# Editing a minibinder against a MoaF-like domain

The target is a MoaF-like domain-containing protein from the Terrabacteria group.

Target sequence: MVRLSNTLPDQLHQLHENSLPGKSLLYDFGEGARYRLTFVDDTNLDVTVVEDSFFAPGTVNHCTVEITQLRDSLVMITWEEKESSNTVVNVDDFSSHVSYTNITTMSSGQFWRLKGTITEE

Starting minibinder: QSDLVFVEKAEAILKRMEEKGLEKTDAYKALKANAELAKKNGGKAKPFFFLYAAIVAFLRRLQ

Computed backbone of the complex, before any changes:
Amino acid sequence: MVRLSNTLPDQLHQLHENSLPGKSLLYDFGEGARYRLTFVDDTNLDVTVVEDSFFAPGTVNHCTVEITQLRDSLVMITWEEKESSNTVVNVDDFSSHVSYTNITTMSSGQFWRLKGTITEE
Amino acid sequence: QSDLVFVEKAEAILKRMEEKGLEKTDAYKALKANAELAKKNGGKAKPFFFLYAAIVAFLRRLQ
């Protein structure tokens, strides 16, 4: 049985699309893949490498996104990056501290599913 | 320089996947395509980090 009522990240439970601008959150996908997502404003997201297998810490990906509020503490973030041939649908559940990241690589048709945890910095 | 490190790491992983007979997997094809793009772009990869996290997770499941 998992108890979530005693967690320290109550502020995550209150996150909505209109409260994200200005915040940075840590996303951890395991296997040494950790990224800081900074919600610059309602359409601009910076993804900074904290740790991964391919890029140096501090490397930044600047993304233009659409953020859609699905429910309290549940947002969908979508974007495409034509230079890398990828599209993303990110469903972030701040009440459970989970990110579901779905990636389609357009050049190969490959579909990737990631699950990570979200923590407040 | 981080761009040269990406190509070097990607090629090492591709070689290990070849040794395991994984050339026809979508993970191999995606990594190979991104390595080739980085080489054409002066060694600069486009920094789409989540794809590479998926590839590493796939490889870890193979043990």

All structures and binding outcomes here are predictions from modelled complexes, not measurements.

## Design 1: F to Y at position 48, F to M at position 49

Is this pair of binder edits favourable or unfavourable for binding?

Prediction: Neither; it looks neutral.

The edits add a hydroxyl to a loop ring and replace the neighbouring ring, in helix 3, with a flexible chain. Neither this design nor the start settles convincingly on the target, so there are no contacts to compare. The start remains the running best.

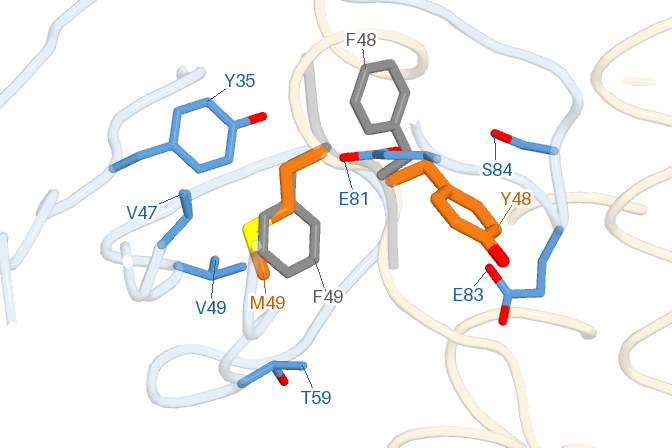
F to Y at position 48 and F to M at position 49, with old side chains gray, new ones orange, and target residues, including Y35, V47 and E81, blue. Dashes in these pictures mark polar contacts in a single prediction; the text follows the consensus of the predictions, so the two can differ.

## Design 2: S to G at position 2

Would a binder with glycine in this loop bind more weakly than the running best, or more strongly?

Prediction: Probably neither; roughly equal.

Glycine allows the backbone more freedom, but the binder's placement stays uncertain. Serine is retained.

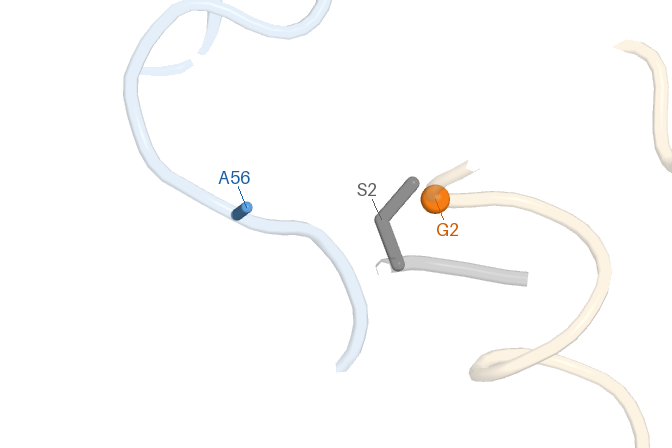
S to G at position 2, with target A56.

## Design 3: K to M at position 9

Does methionine at this helix 1 position reduce binding?

Prediction: Yes, it reduces it.

The side chain stays long but loses its positive charge. Neither version docks reliably, so contacts cannot explain the drop. Lysine stays.

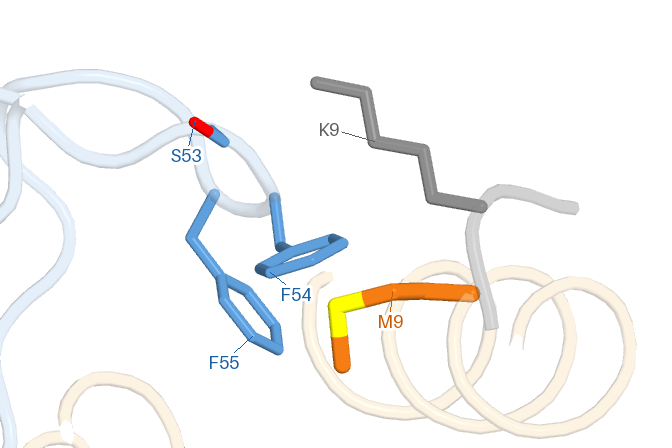
K to M at position 9, with target S53, F54 and F55.

## Design 4: K to F at position 9, F to V at position 58

Is the effect of these edits on affinity positive, negative or null?

Prediction: Negative.

Helix 1 gains a ring and helix 3 loses one, still without a dependable binding mode. Both designs that replace binder K9 fare worse, but here the edit at position 58 could also be responsible. Neither edit is kept.

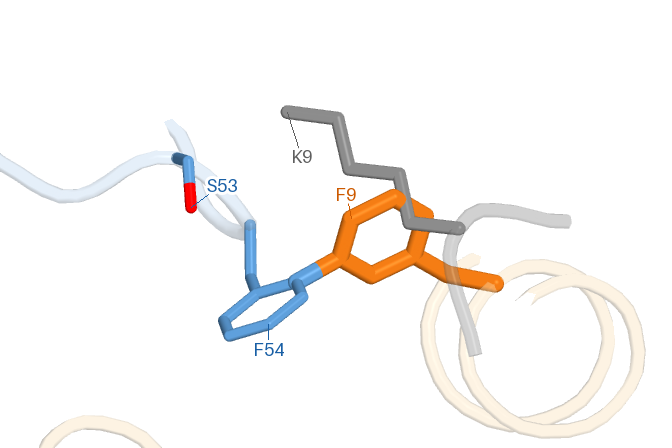
K to F at position 9, with target S53 and F54.

## Design 5: P to T at position 47, F to L at position 50

Is this combination deleterious to binding?

Prediction: No, it is neutral.

Threonine replaces a rigid proline in the loop before helix 3, and leucine replaces a ring within that helix. No clear interface emerges, and the start is still the running best.

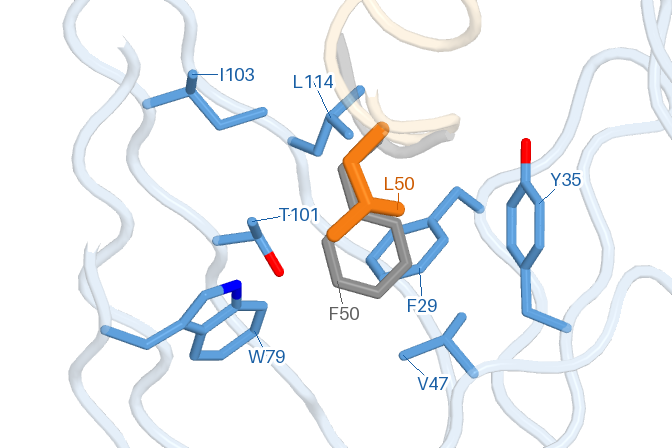
F to L at position 50, with target residues including F29, Y35 and W79.

## Design 6: P to R at position 47

Is arginine at this loop position favourable or unfavourable for binding?

Prediction: Favourable, by a large margin.

The binder now takes up a well-defined position. Its R47 rests against target T59 and N61 and hydrogen-bonds to the backbone of target V60, while its own backbone forms a hydrogen bond with N61.

Proline has neither a backbone NH nor a polar side chain, so arginine plausibly fastens the loop to this target strand in a way proline cannot. This design becomes the running best.

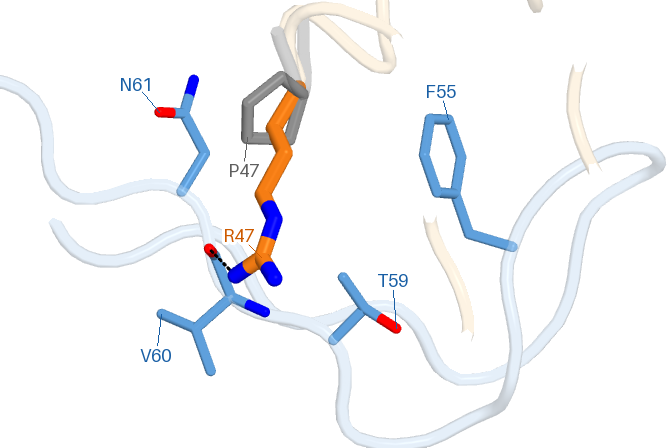
P to R at position 47, with target F55, T59, V60 and N61.

## Design 7: D to W at position 3

Would tryptophan here make binding weaker or stronger than in the running best?

Prediction: Much weaker, most likely.

Binder D3 only grazes target F55 and T59, yet with tryptophan the binder no longer docks reliably. The large ring may not fit, or the helix may miss aspartate, whose negative charge often stabilises a first turn. D3 stays in helix 1.

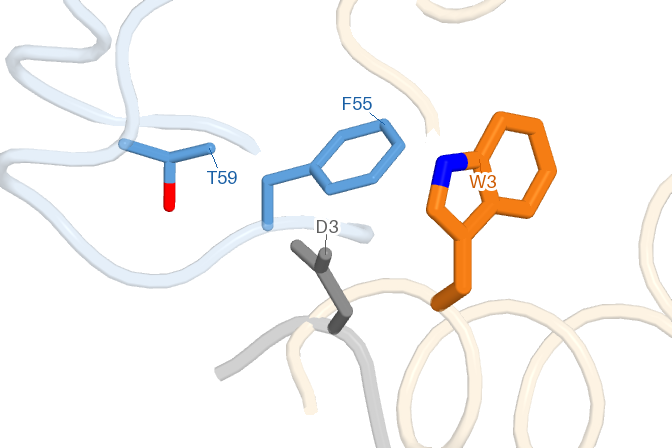
D to W at position 3, with target F55 and T59.

## Design 8: F to L at position 49

Does leucine at the start of helix 3 reduce binding?

Prediction: Yes, it reduces it sharply.

Binder F49 nestles among target Y35, V47, V49, F55, T59, V60 and N61. With leucine, the model loses its clear placement of the binder. Leucine is hydrophobic too, but probably cannot fill this largely nonpolar site as a broad, flat ring does. The edit is dropped.

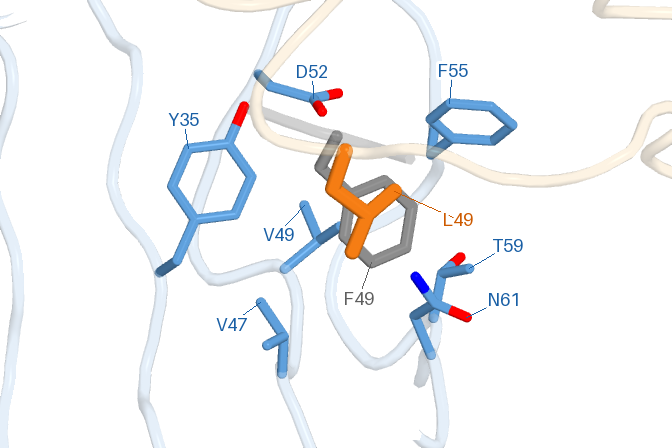
F to L at position 49, with target residues including Y35, V47, V49 and F55.

## Design 9: K to P at position 46

Is the effect of this loop proline on affinity positive, negative or null?

Prediction: Positive.

Like the lysine it replaces, binder P46 lies against target E83 and S84. Elsewhere, target W112 gains a contact with binder D26 and loses one with binder F58.

Giving up a positive charge beside a glutamate might seem costly, but lysine makes no salt bridge there in the model. Proline may help by stiffening the loop that carries binder R47 and F48. It joins R47 in the running best.

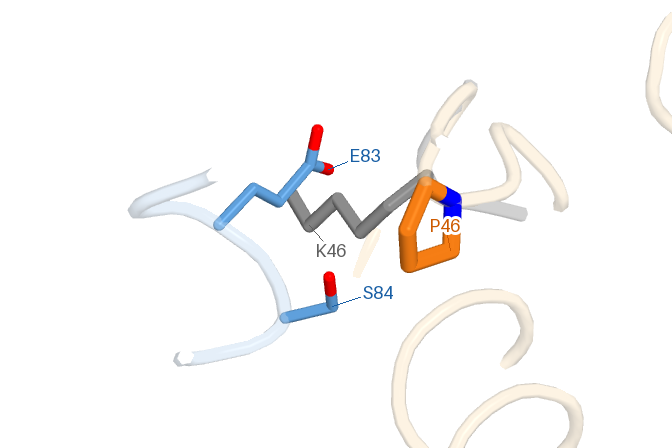
K to P at position 46, with target E83 and S84.

## Design 10: K to Q at position 29

Is glutamine at this helix 2 position deleterious to binding?

Prediction: No, it is neutral.

Lysine and glutamine both just brush target Q110, which suggests that the charge matters little at this edge of the interface. The running best keeps K29.

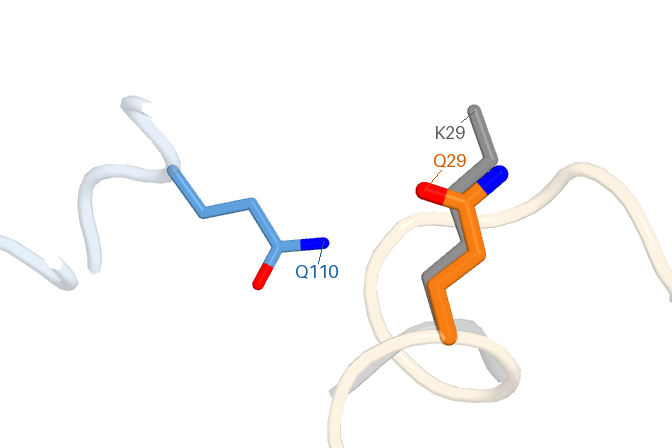
K to Q at position 29, with target Q110.

## Design 11: I to F at position 13, F to E at position 58

Taken together, are these edits favourable or unfavourable for binding?

Prediction: Favourable.

In helix 1, binder F13 meets target F54 as isoleucine does, now ring against ring. In helix 3, binder F58 has no consistent target partner, whereas E58 leans on target W112.

The gain could come from fuller packing at position 13, from replacing an underused hydrophobic ring with a water-friendly side chain at 58, or from both. The pair is carried into the running best.

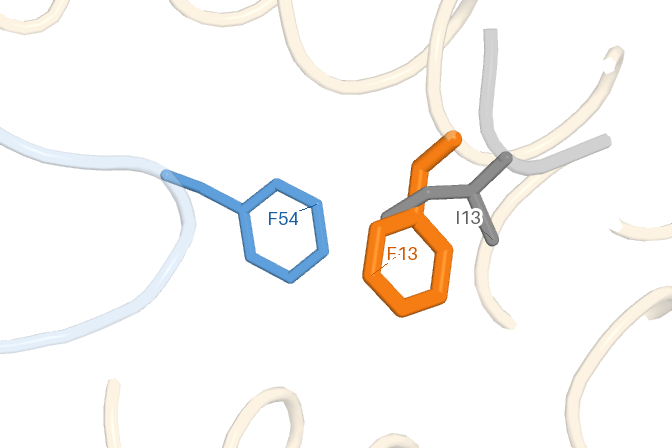
I to F at position 13, with target F54.

## Design 12: A to W at position 54

Would this tryptophan variant bind more weakly than the running best, or more strongly?

Prediction: Far more weakly, most likely.

Binder A54, in helix 3, sits against target W112 and L114. Tryptophan touches the same residues, but other contacts shift. Binder P46 leaves target E83 and S84 for F55, and binder D26 loses its packing against target Q110. Binder F50 and L51 pick up target I103 and F54, respectively.

The extra bulk seems to force the binder out of its fit, and alanine stays.

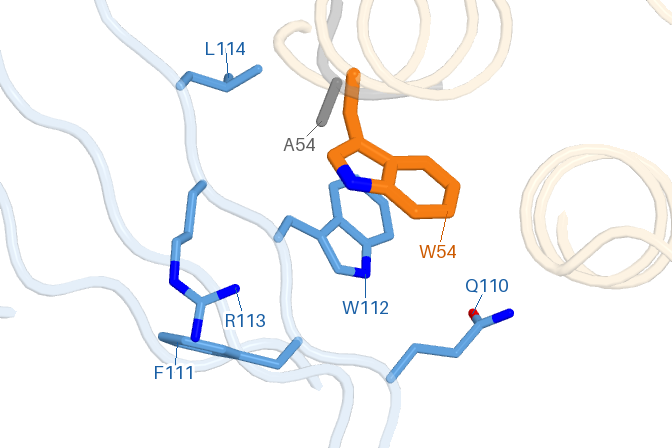
A to W at position 54, with target residues including Q110, W112 and L114.

## Design 13: F to V at position 6

Does valine at this helix 1 position reduce binding?

Prediction: Yes, it reduces it.

Binder F6 spans target F54 and F55, while valine reaches only F54. Binder K9, A45 and R47 also lose their respective contacts with target F54, F55 and T59, although binder F48 and F50 gain others. The smaller side chain probably loosens the hold on the target's aromatic loop. F6 is retained.

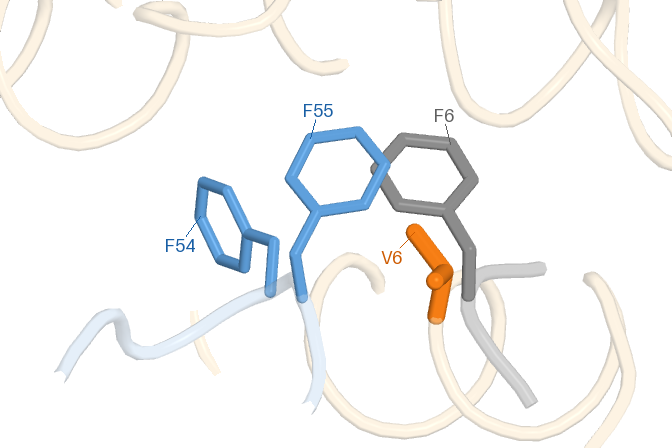
F to V at position 6, with target F54 and F55.

## Design 14: L to M at position 31

Is the effect of this helix 2 methionine on affinity positive, negative or null?

Prediction: Negative.

Both side chains touch target F54, so the local contact does not explain the loss. Farther away, binder R47 gives up its packing against target T59 and its backbone hydrogen bond to N61, and replaces binder P46 against target E83. That disturbance may outweigh the new contacts of binder F50 with target V47 and I103. Leucine stays.

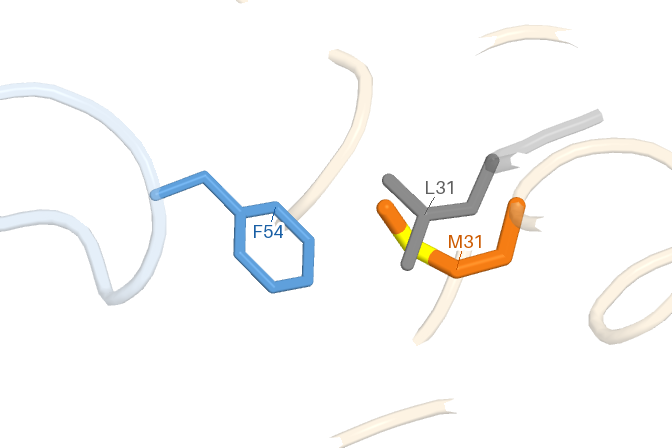
L to M at position 31, with target F54.

## Design 15: F to I at position 49

Is isoleucine in place of this ring deleterious to binding?

Prediction: Yes, deleterious.

Binder I49 still reaches target Y35, V49, F55 and N61, but loses V47, T59 and V60, along with the backbone hydrogen bond to Y35. A new contact between binder A53 and target Y35 apparently does not compensate. As with leucine, a smaller, branched side chain seems to underfill the site, and F49 is kept.

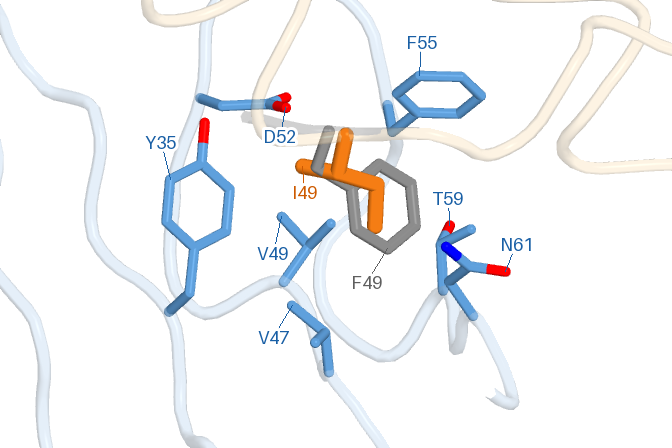
F to I at position 49, with target residues including Y35, V47, V49 and T59.

## Design 16: F to M at position 13

Is methionine here favourable or unfavourable for binding?

Prediction: Neither; it looks neutral.

Methionine preserves the contact with target F54. This helix 1 position appears to be served as well by a flexible hydrophobic chain as by a ring. The running best keeps F13.

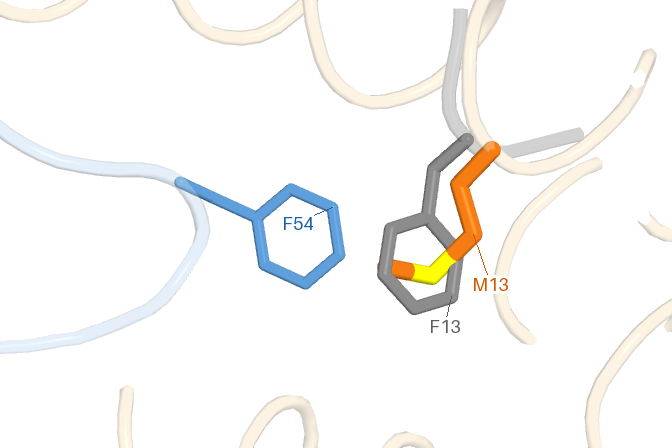
F to M at position 13, with target F54.

## Design 17: R to L at position 47

Would leucine in this loop make binding weaker or stronger than in the running best?

Prediction: Weaker, most likely.

Leucine touches target F55 instead of T59 and N61, and the hydrogen bonds to target V60 and N61 disappear. Binder A45, P46 and F48 lose their respective contacts with target F55, E83 and E81, while binder F48 and F50 gain contacts elsewhere.

Leucine has a backbone NH, so simply avoiding proline seems insufficient. Arginine's long, polar side chain probably helps position the whole loop, and it stays.

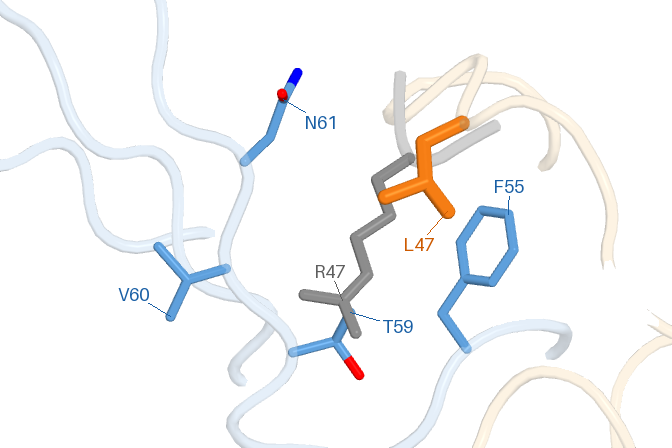
R to L at position 47, with target F55, T59, V60 and N61.

## Design 18: A to L at position 57

Does leucine at this helix 3 position reduce binding?

Prediction: No, binding holds.

Binder A57 scarcely reaches target L114, whereas leucine extends to target F29 and E31. The added contact brings no clear predicted gain, perhaps because covering a charged glutamate offsets the hydrophobic packing. Alanine is retained.

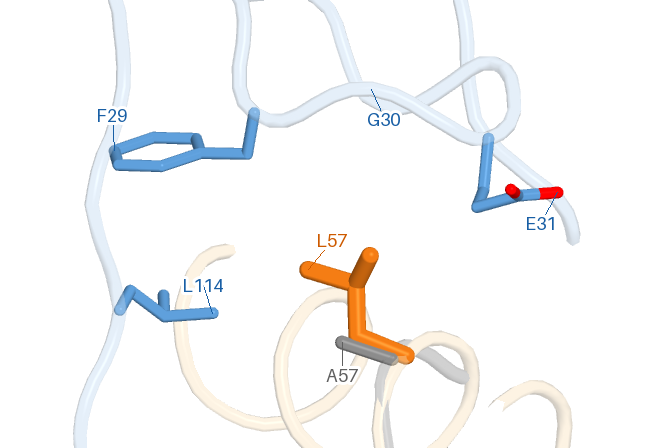
A to L at position 57, with target F29, G30, E31 and L114.

## The overall best design

Design 11 is the overall best, with a confidently modelled interface and far better predicted binding than the start. It carries I to F at position 13, K to P at position 46, P to R at position 47 and F to E at position 58.

Final sequence: QSDLVFVEKAEAFLKRMEEKGLEKTDAYKALKANAELAKKNGGKAPRFFFLYAAIVAELRRLQ

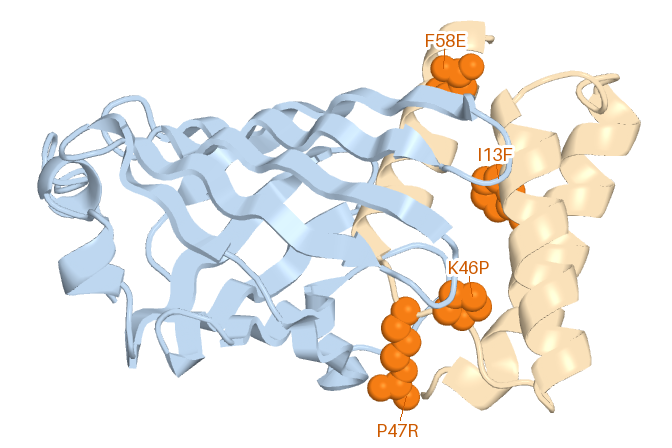
The whole final complex, with the target pale blue, the binder pale orange and the side chains that differ from the start as orange spheres.

## What this target wants from a binder

The predictions favour an interface centred on binder positions 46 to 50. Proline suits 46, and arginine at 47 supplies hydrogen bonds to target V60 and N61. Phenylalanine is preferred at 49, among target Y35, V47 and V49. Binder F48 lies against target V88 and I103, and binder F50 against target F29, L37 and W79, though neither is edited alone.

Around this core, the models favour hydrophobic cover for target F54 and F55: phenylalanine at binder position 6, leucine at 31, and phenylalanine or methionine at 13. Facing target W112, they favour a small alanine at binder position 54 and accommodate glutamate at 58.

The predictions argue against tryptophan at binder positions 3 and 54, smaller branched side chains at 6 and 49, methionine at 31, and proline or leucine at 47. More tentatively, they also discourage hydrophobic replacements for binder K9.